# A Nanobody Against a Phage Head-Tail Connector Protein

The target is a gp6-like head-tail connector protein from a phage of Lactobacillaceae, possibly one domain of it. The binder is a nanobody, numbered sequentially along its chain. Every structure and outcome below is computed; nothing has been measured at the bench.

Target sequence: MAESLITDEMVAEFKAHMHITHSREDPYLRGLLETSAAAVMAITNDKALTDKRVVELVYQRARYAYNDQLEWFDANFQSMLMNLAIENYEGVPDQDNE

Starting binder sequence: QVQLVESGGGLVQAGGSLRLSCAASGFDLSRYQGHWYRQAPGKEREWVAAISRSGGEIHYADSVKGRFTISRDNAKNTVYLQMNSLKPEDTAVYYCNVKRNSFIEPPIEYWGQGTQVTVSA

Structure prediction before any mutation:
């Protein structure tokens, strides 16, 4: 059984950022966050979803998907995604992501 | 006049299949996300599936994954829900919902009036 890394607290936080006050589509929002986490973690080579920079990118990707602008996410966040990917992949002596 | 009309509901035995259609008139559905919801008697309306404008992003509620397939045909201005391996707990009125969200413009959404799906044991 694959366990989702997306918690109820993350869904609530995302809704707050999006100013969504109803719960009518919470399973859909969780799906957007799950797909976005998979995509961002694959690009950045992150495995735990504990780096706050990665989590913020997950929220941004989900926000773009929600607004039907997903095709712009990579272009707008390319530098951040690549910097994190290089940092995590090469095993640079310092992985504190400062 | 703007309308969404669902069709394809009916009575089917458990294990059977149905295909729901949601036809839009009076507006261009290709600019909208497609969603299906359902509401069983005595329960709150629950989200079932979503498909992005292009069809490139598709999501399902856990209760229907692997059994239901959402799709769209923008040339026919229509969204579909293929329902396979139906169970009695799938019995509900199924509603089509289409949404256009934007960073800039206010969101627009439309609802159909619903189509009944009844799955007998």
């Amino acid at each position: 059984m694959a366990e989702s890394l997306i918690t109820d607290e993350m869904v609530a936080e995302f809704k707050a950022h999006m100013h969504i006050t109803h719960s009518r589509e919470d399973p859909y929002l969780r799906g957007l966050l799950e797909t976005s986490a998979a995509a961002v973690m694959a690009i950045t080579n992150d495995k735990a979803l504990t780096d706050k920079r990665v989590v913020e990118l997950v929220y941004q990707r989900a926000r773009y998907a929600y607004n039907d602008q997903l095709e712009w996410f990579d272009a707008n966040f390319q530098s951040m995604l690549m910097n994190l990917a290089i940092e995590n992949y090469e095993g640079v002596p310092d992985q504190d992501n400062e | 006049q703007v309308q969404l009309v669902e069709s394809g509901g009916g009575l089917v035995q458990a294990g059977g299949s149905l295909r729901l259609s949601c036809a839009a008139s009076g507006f261009d559905l290709s600019r909208y996300q497609g969603h299906w919801y359902r509401q069983a008697p005595g329960k709150e309306r629950e989200w079932v599936a979503a498909i992005s404008r292009s069809g490139g992003e598709i999501h399902y509620a856990d209760s229907v994954k692997g059994r239901f397939t959402i799709s769209r045909d923008n040339a026919k201005n229509t969204v579909y829900l293929q329902m396979n391996s139906l169970k009695p707990e799938d019995t509900a009125v199924y509603y089509c919902n289409v949404k256009r969200n934007s960073f800039i413009e206010p969101p627009i959404e439309y609802w159909g009036q619903g189509t009944q799906v009844t799955v007998s044991a």

The starting design is modelled on a mostly helical face of the target, running from P27 to T35 and from R61 to L70, with R24, E25 and D68 in loops. In CDR1, the binder's Q33 hydrogen-bonds to the backbone of Y66 and to D68, while H35 packs against Y28. In CDR2, R53 pairs with D68 and E71, E57 forms a salt bridge with R61, and H59 rests on Y28, G31 and L32. In CDR3, K99 pairs with E25 but lies near the like-charged R24, N101 and S102 meet Y66 and N67, F103 covers R63, Y64, N67 and Q69, and E109 pairs with R24. The framework residues Y37 and W47 add packing on R24, P27 and Y28.

1. According to the prediction, N to F at position 101 with S to L at position 102 makes the binder much worse at holding the target. In the parent, N101 hydrogen-bonds to the backbone of the target's Y66 and packs on Y66 and N67, while the backbone of S102 bonds to N67. The candidate has no reliably placed interface. One likely factor is that phenylalanine's side chain cannot hydrogen-bond as asparagine's does. The parent stays.

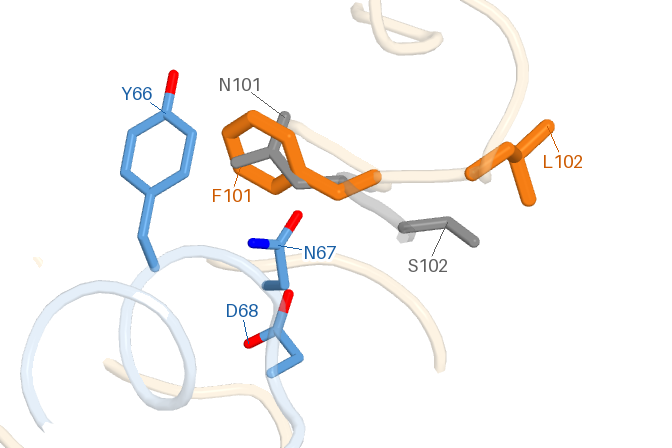
Binder replacements N101F and S102L near target residues Y66, N67 and D68, with old side chains gray, new ones orange and the target blue. Dashes in these pictures mark polar contacts in a single prediction; the text follows the consensus of the predictions, so the two can differ.

2. Per the model, K to L at position 99 with N to Y at position 101 probably impairs recognition of the target severely. K99 had paired with the target's E25, and N101 had contacted Y66 and N67. No dependable pose emerges for the pair. Leucine has no charge to offer E25, which may contribute, though the two replacements cannot be separated. The parent is unchanged.

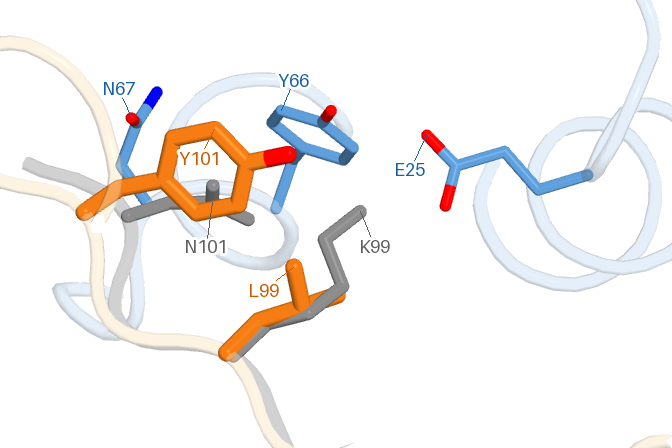
Binder replacements K99L and N101Y near target residues E25, Y66 and N67.

3. Predicted affinity class for Q to M at position 33 with H to W at position 59: badly compromised. The parent's Q33 bonds to the target's Y66 backbone and D68, and its H59 packs on Y28, G31 and L32. The model cannot place the candidate with confidence. Methionine cannot replace glutamine's hydrogen bonds, a plausible part of the loss; the share due to the bulkier tryptophan is unknown. The parent is kept.

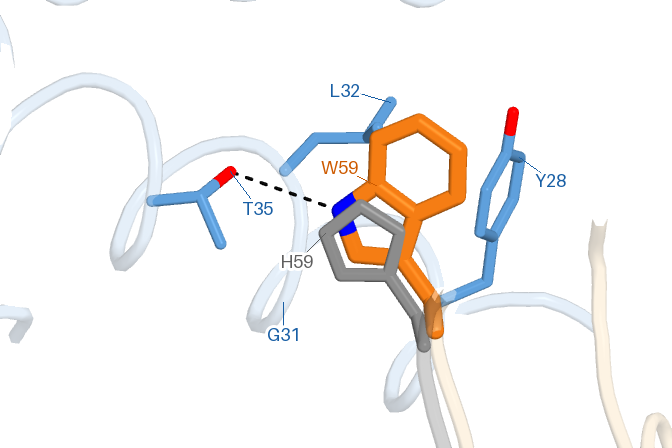
Binder replacement H59W near target residues Y28, G31, L32 and T35.

4. The modelled grip of the candidate with R to I at position 53 and N to D at position 101 is far looser than before. R53 had reached the target's D68 and E71 through polar and charged contacts, while N101 sat against Y66 and N67. Neither new side chain has a trustworthy position. Isoleucine's side chain cannot hydrogen-bond to D68, which may be one cause. The parent remains in place.

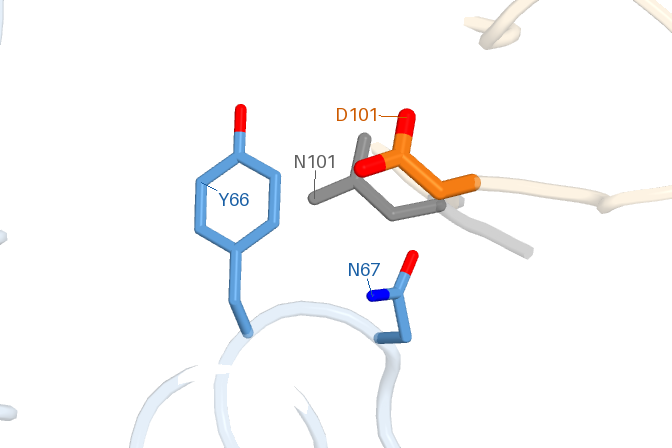
Binder replacement N101D near target residues Y66 and N67.

5. Looking at N to R at position 101 with F to M at position 103, the predicted binding verdict is favorable. R101 keeps the packing on the target's Y66 and N67, bonds to Y66 and adds a salt bridge with E25. M103 still covers R63, Y64 and N67 but leaves Q69. Y37 gains a hydrogen bond to E25, while S102 loses its backbone bond to N67 and E109 its salt bridge with R24. Arginine's positive charge suits the acidic E25, a likely contribution, but the pair was tested together. This candidate becomes the parent.

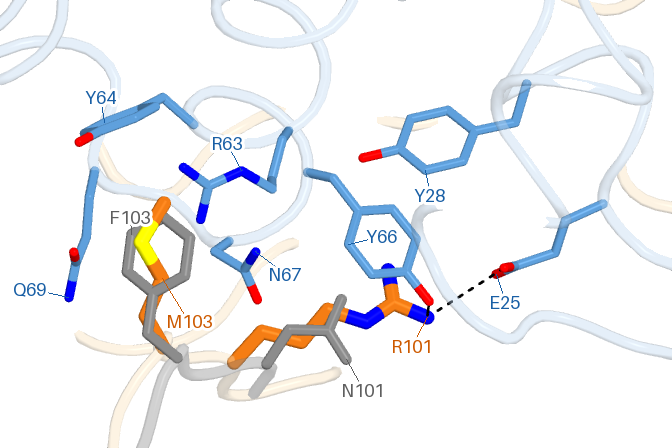
Binder replacements N101R and F103M near target residues E25, Y28, R63, Y64, Y66, N67 and Q69.

6. According to the prediction, E to K at position 57 with R to N at position 101 leaves the binder much worse at holding the target. E57 had paired with the target's R61 and packed on L70; R101 had paired with E25. The candidate's placement is too uncertain to read. Lysine would set a positive charge facing R61, so repulsion is a reasonable suspicion. The parent stands.

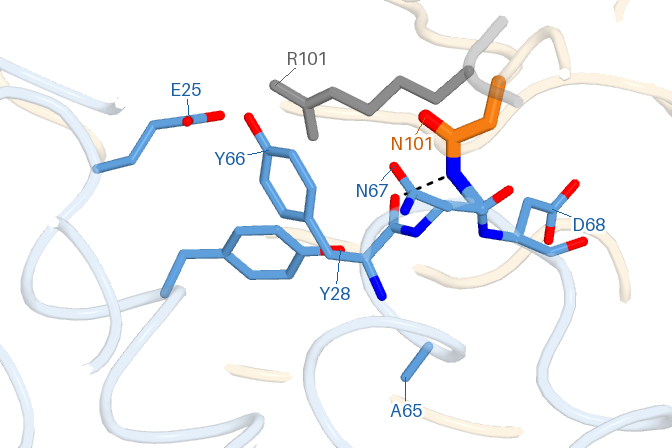
Binder replacement R101N near target residues E25, Y28, A65, Y66, N67 and D68.

7. Per the model, E to I at position 57 with R to V at position 101 probably does serious harm to target recognition. The same two parent residues are involved, E57 at the target's R61 and L70, R101 at E25, Y66 and N67. Again the interface cannot be placed reliably. Both new side chains are uncharged and cannot form the parent's salt bridges, which may explain some of the loss. The parent is retained.

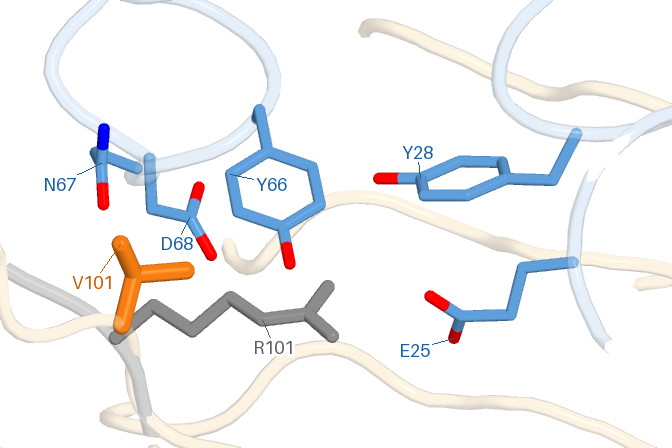
Binder replacement R101V near target residues E25, Y28, Y66, N67 and D68.

8. Predicted affinity class for R to S at position 53 with H to Y at position 59: improved. S53 keeps a backbone hydrogen bond to the target's D68 and adds one from its side chain, but arginine's salt bridges with D68 and E71 are gone. Y59 packs on Y28, G31, L32 and T35, just as H59 did. Q33 also loses its bond to D68. With fewer contacts overall, the interface does not explain the gain. This candidate becomes the parent.

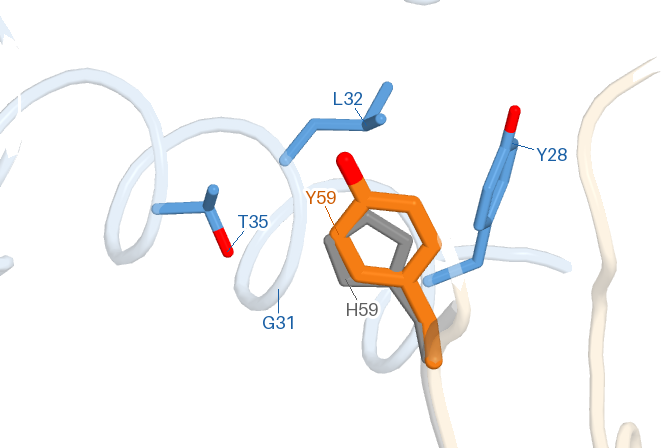
Binder replacement H59Y near target residues Y28, G31, L32 and T35.

9. The modelled grip of the candidate with Q to S at position 33 and S to K at position 53 is looser than before. S33 makes only slight contact with the target's D68 and loses the bond to the Y66 backbone. K53 holds D68 and gains a salt bridge with E71, yet the result is still a decline. Serine is shorter than glutamine, which may account for the lost reach. The parent carries on.

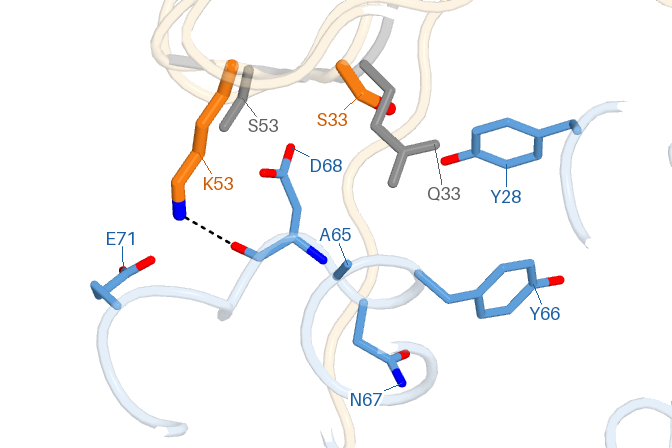
Binder replacements Q33S and S53K near target residues Y28, A65, Y66, N67, D68 and E71.

10. Looking at S to I at position 53 with Y to T at position 59, the predicted binding verdict is strongly unfavorable. I53 packs on the target's D68 without hydrogen bonds, and T59 touches only G31, giving up Y28, L32 and T35. New polar contacts arise from Q33 to D68, E57 to T35 and K65 to E34, while E57 leaves L70 and R101 leaves N67. Threonine is smaller than tyrosine and not aromatic, which probably costs packing. The parent is unaltered.

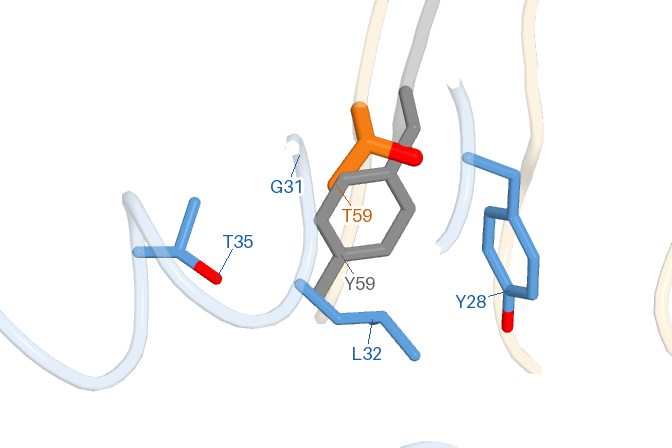
Binder replacement Y59T near target residues Y28, G31, L32 and T35.

11. According to the prediction, S to K at position 53 with R to N at position 101 makes the binder worse at holding the target. K53 packs on the target's D68 but loses both hydrogen bonds. N101 bonds to the Y66 backbone and keeps its packing, without the salt bridge to E25. Q33 gains a bond to D68, and the S102 backbone one to N67. The loss of arginine's charge near E25 may matter. The parent is kept.

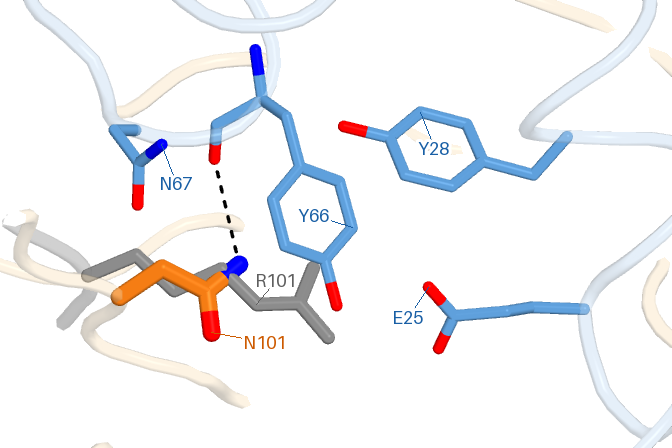
Binder replacement R101N near target residues E25, Y28, Y66 and N67.

12. Per the model, Y to K at position 32 with S to N at position 53 probably leaves recognition of the target about as it was. Residue 32 has only marginal contact with the target's D68 before and after. N53 grazes D68 and E71 without serine's hydrogen bonds. Q33 gains bonds to Y28, the A65 backbone and, through its own backbone, D68; E57 leaves L70, and R101 loses its polar contacts with E25 and Y66. These gains and losses may offset one another. The candidate is not carried forward.

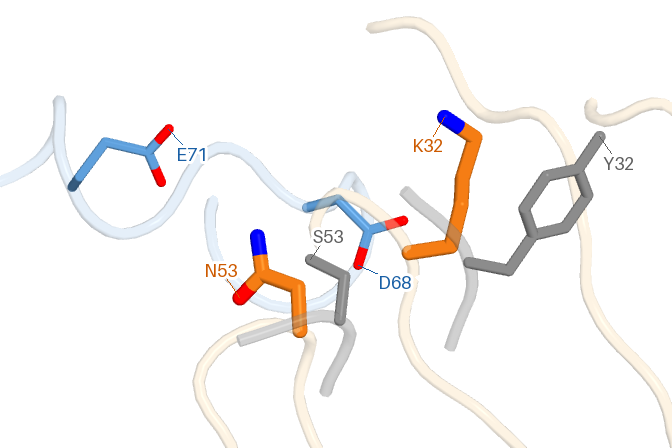
Binder replacements Y32K and S53N near target residues D68 and E71.

13. Predicted affinity class for E to P at position 57 with S to T at position 102: severely compromised. E57 had its salt bridge with the target's R61 and its packing on L70, whereas S102 had only faint contact with N67 and Q69. The candidate yields no pose worth trusting. Proline carries no charge to pair with R61, a probable handicap. The parent persists.

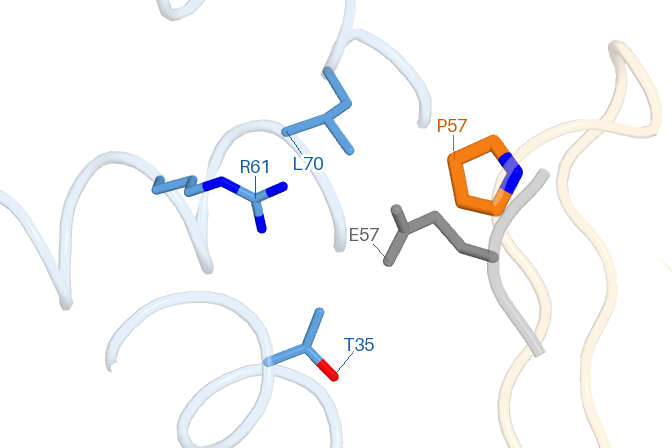
Binder replacement E57P near target residues T35, R61 and L70.

14. The modelled grip of the candidate with S to P at position 52 and Y to E at position 59 is far looser than before. S52 had only glancing contact with the target's D68, while Y59 packed on Y28, G31, L32 and T35. The new interface is unresolved. Glutamate puts a charge where an aromatic ring had packed, which may be unfavorable; proline's share is unclear. The parent holds its place.

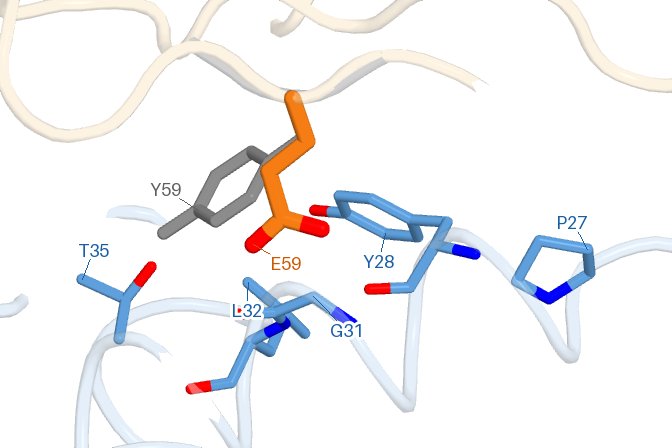
Binder replacement Y59E near target residues P27, Y28, G31, L32 and T35.

15. Looking at Q to N at position 33 with H to M at position 35, the predicted binding verdict is deeply unfavorable. Q33 had bonded to the target's Y66 backbone and packed on D68, and H35 had packed on Y28. Neither replacement can be placed confidently. Asparagine is polar but shorter than glutamine, so reduced reach is one possible reason. The parent remains.

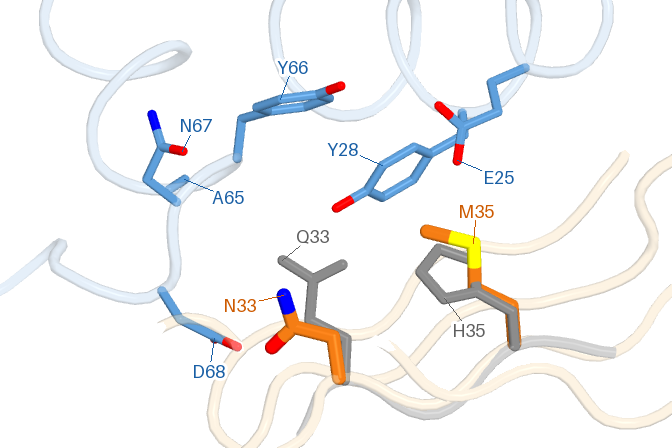
Binder replacements Q33N and H35M near target residues E25, Y28, A65, Y66, N67 and D68.

16. According to the prediction, K to R at position 99 with E to D at position 109 makes the binder better at holding the target. R99 preserves the salt bridge with the target's E25, and residue 109 has no steady target contact before or after. W47 now also packs on E25, and the M103 backbone bonds to Q69, while R101 loses its polar contacts with E25 and Y66. These mixed changes do not clearly explain the gain. This candidate becomes the parent.

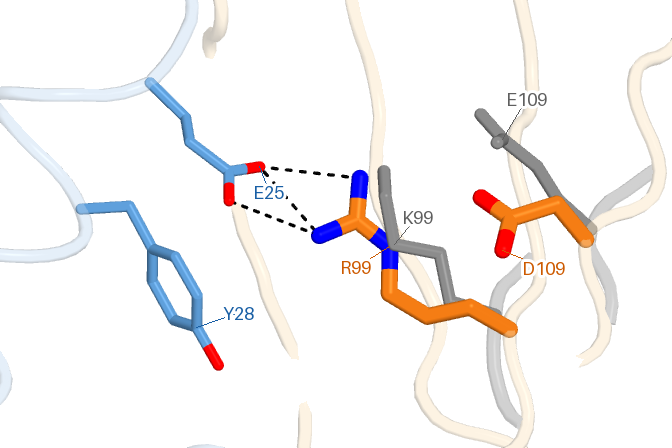
Binder replacements K99R and E109D near target residues E25 and Y28.

17. Per the model, S to P at position 53 with Y to K at position 59 probably impairs recognition of the target greatly. The binder shifts to a different pose: P53 only brushes the target's Q78, and K59 packs on M82 and I86 instead of Y28, G31 and L32. Lysine lacks tyrosine's aromatic ring, which may weaken the original packing. The parent is retained.

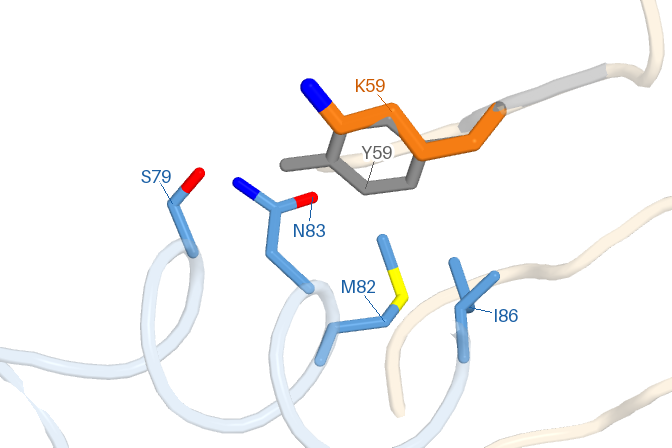
Binder replacement Y59K near target residues S79, M82, N83 and I86, with the old binder laid onto the new pose.

The best design is therefore the candidate from paragraph 16, with R53S, H59Y, K99R, N101R, F103M and E109D relative to the start. It is predicted to bind far better than the starting design, and its modelled interface is confident.

Final binder sequence: QVQLVESGGGLVQAGGSLRLSCAASGFDLSRYQGHWYRQAPGKEREWVAAISSSGGEIYYADSVKGRFTISRDNAKNTVYLQMNSLKPEDTAVYYCNVRRRSMIEPPIDYWGQGTQVTVSA

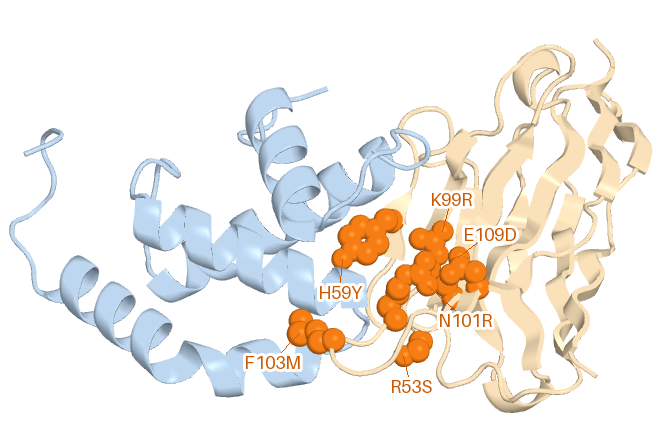
The whole final complex, with the target pale blue, the binder pale orange and the side chains that differ from the start shown as orange spheres.

What this target wants, so far as the predictions show, is a binder that answers its charges and covers its helical surface. Since replacements always came in pairs, each lesson is tentative. Position 57 favors glutamate opposite the target's R61: lysine, isoleucine and proline all appear in much weaker candidates. Position 59 favors tyrosine over Y28, G31 and L32; tryptophan, threonine, glutamate and lysine all accompany large losses. Position 33 favors glutamine, long and polar enough to reach the Y66 backbone, over methionine, serine or asparagine.

Near D68, position 53 favors a small polar side chain. Serine appears in the best design and asparagine in a neutral candidate, whereas lysine, isoleucine and proline accompany losses, even when lysine gains a salt bridge. Near E25, position 99 favors a positive charge, with arginine in the best design and leucine in a failed one. Position 101 favors arginine over the asparagine, valine, phenylalanine, tyrosine and aspartate tried, although its salt bridge with E25 is absent from the final model. Methionine serves at position 103 in the improved designs. The predictions advise against giving up charge at 57 or 99, or the aromatic ring at 59, and against judging a candidate by its number of contacts alone.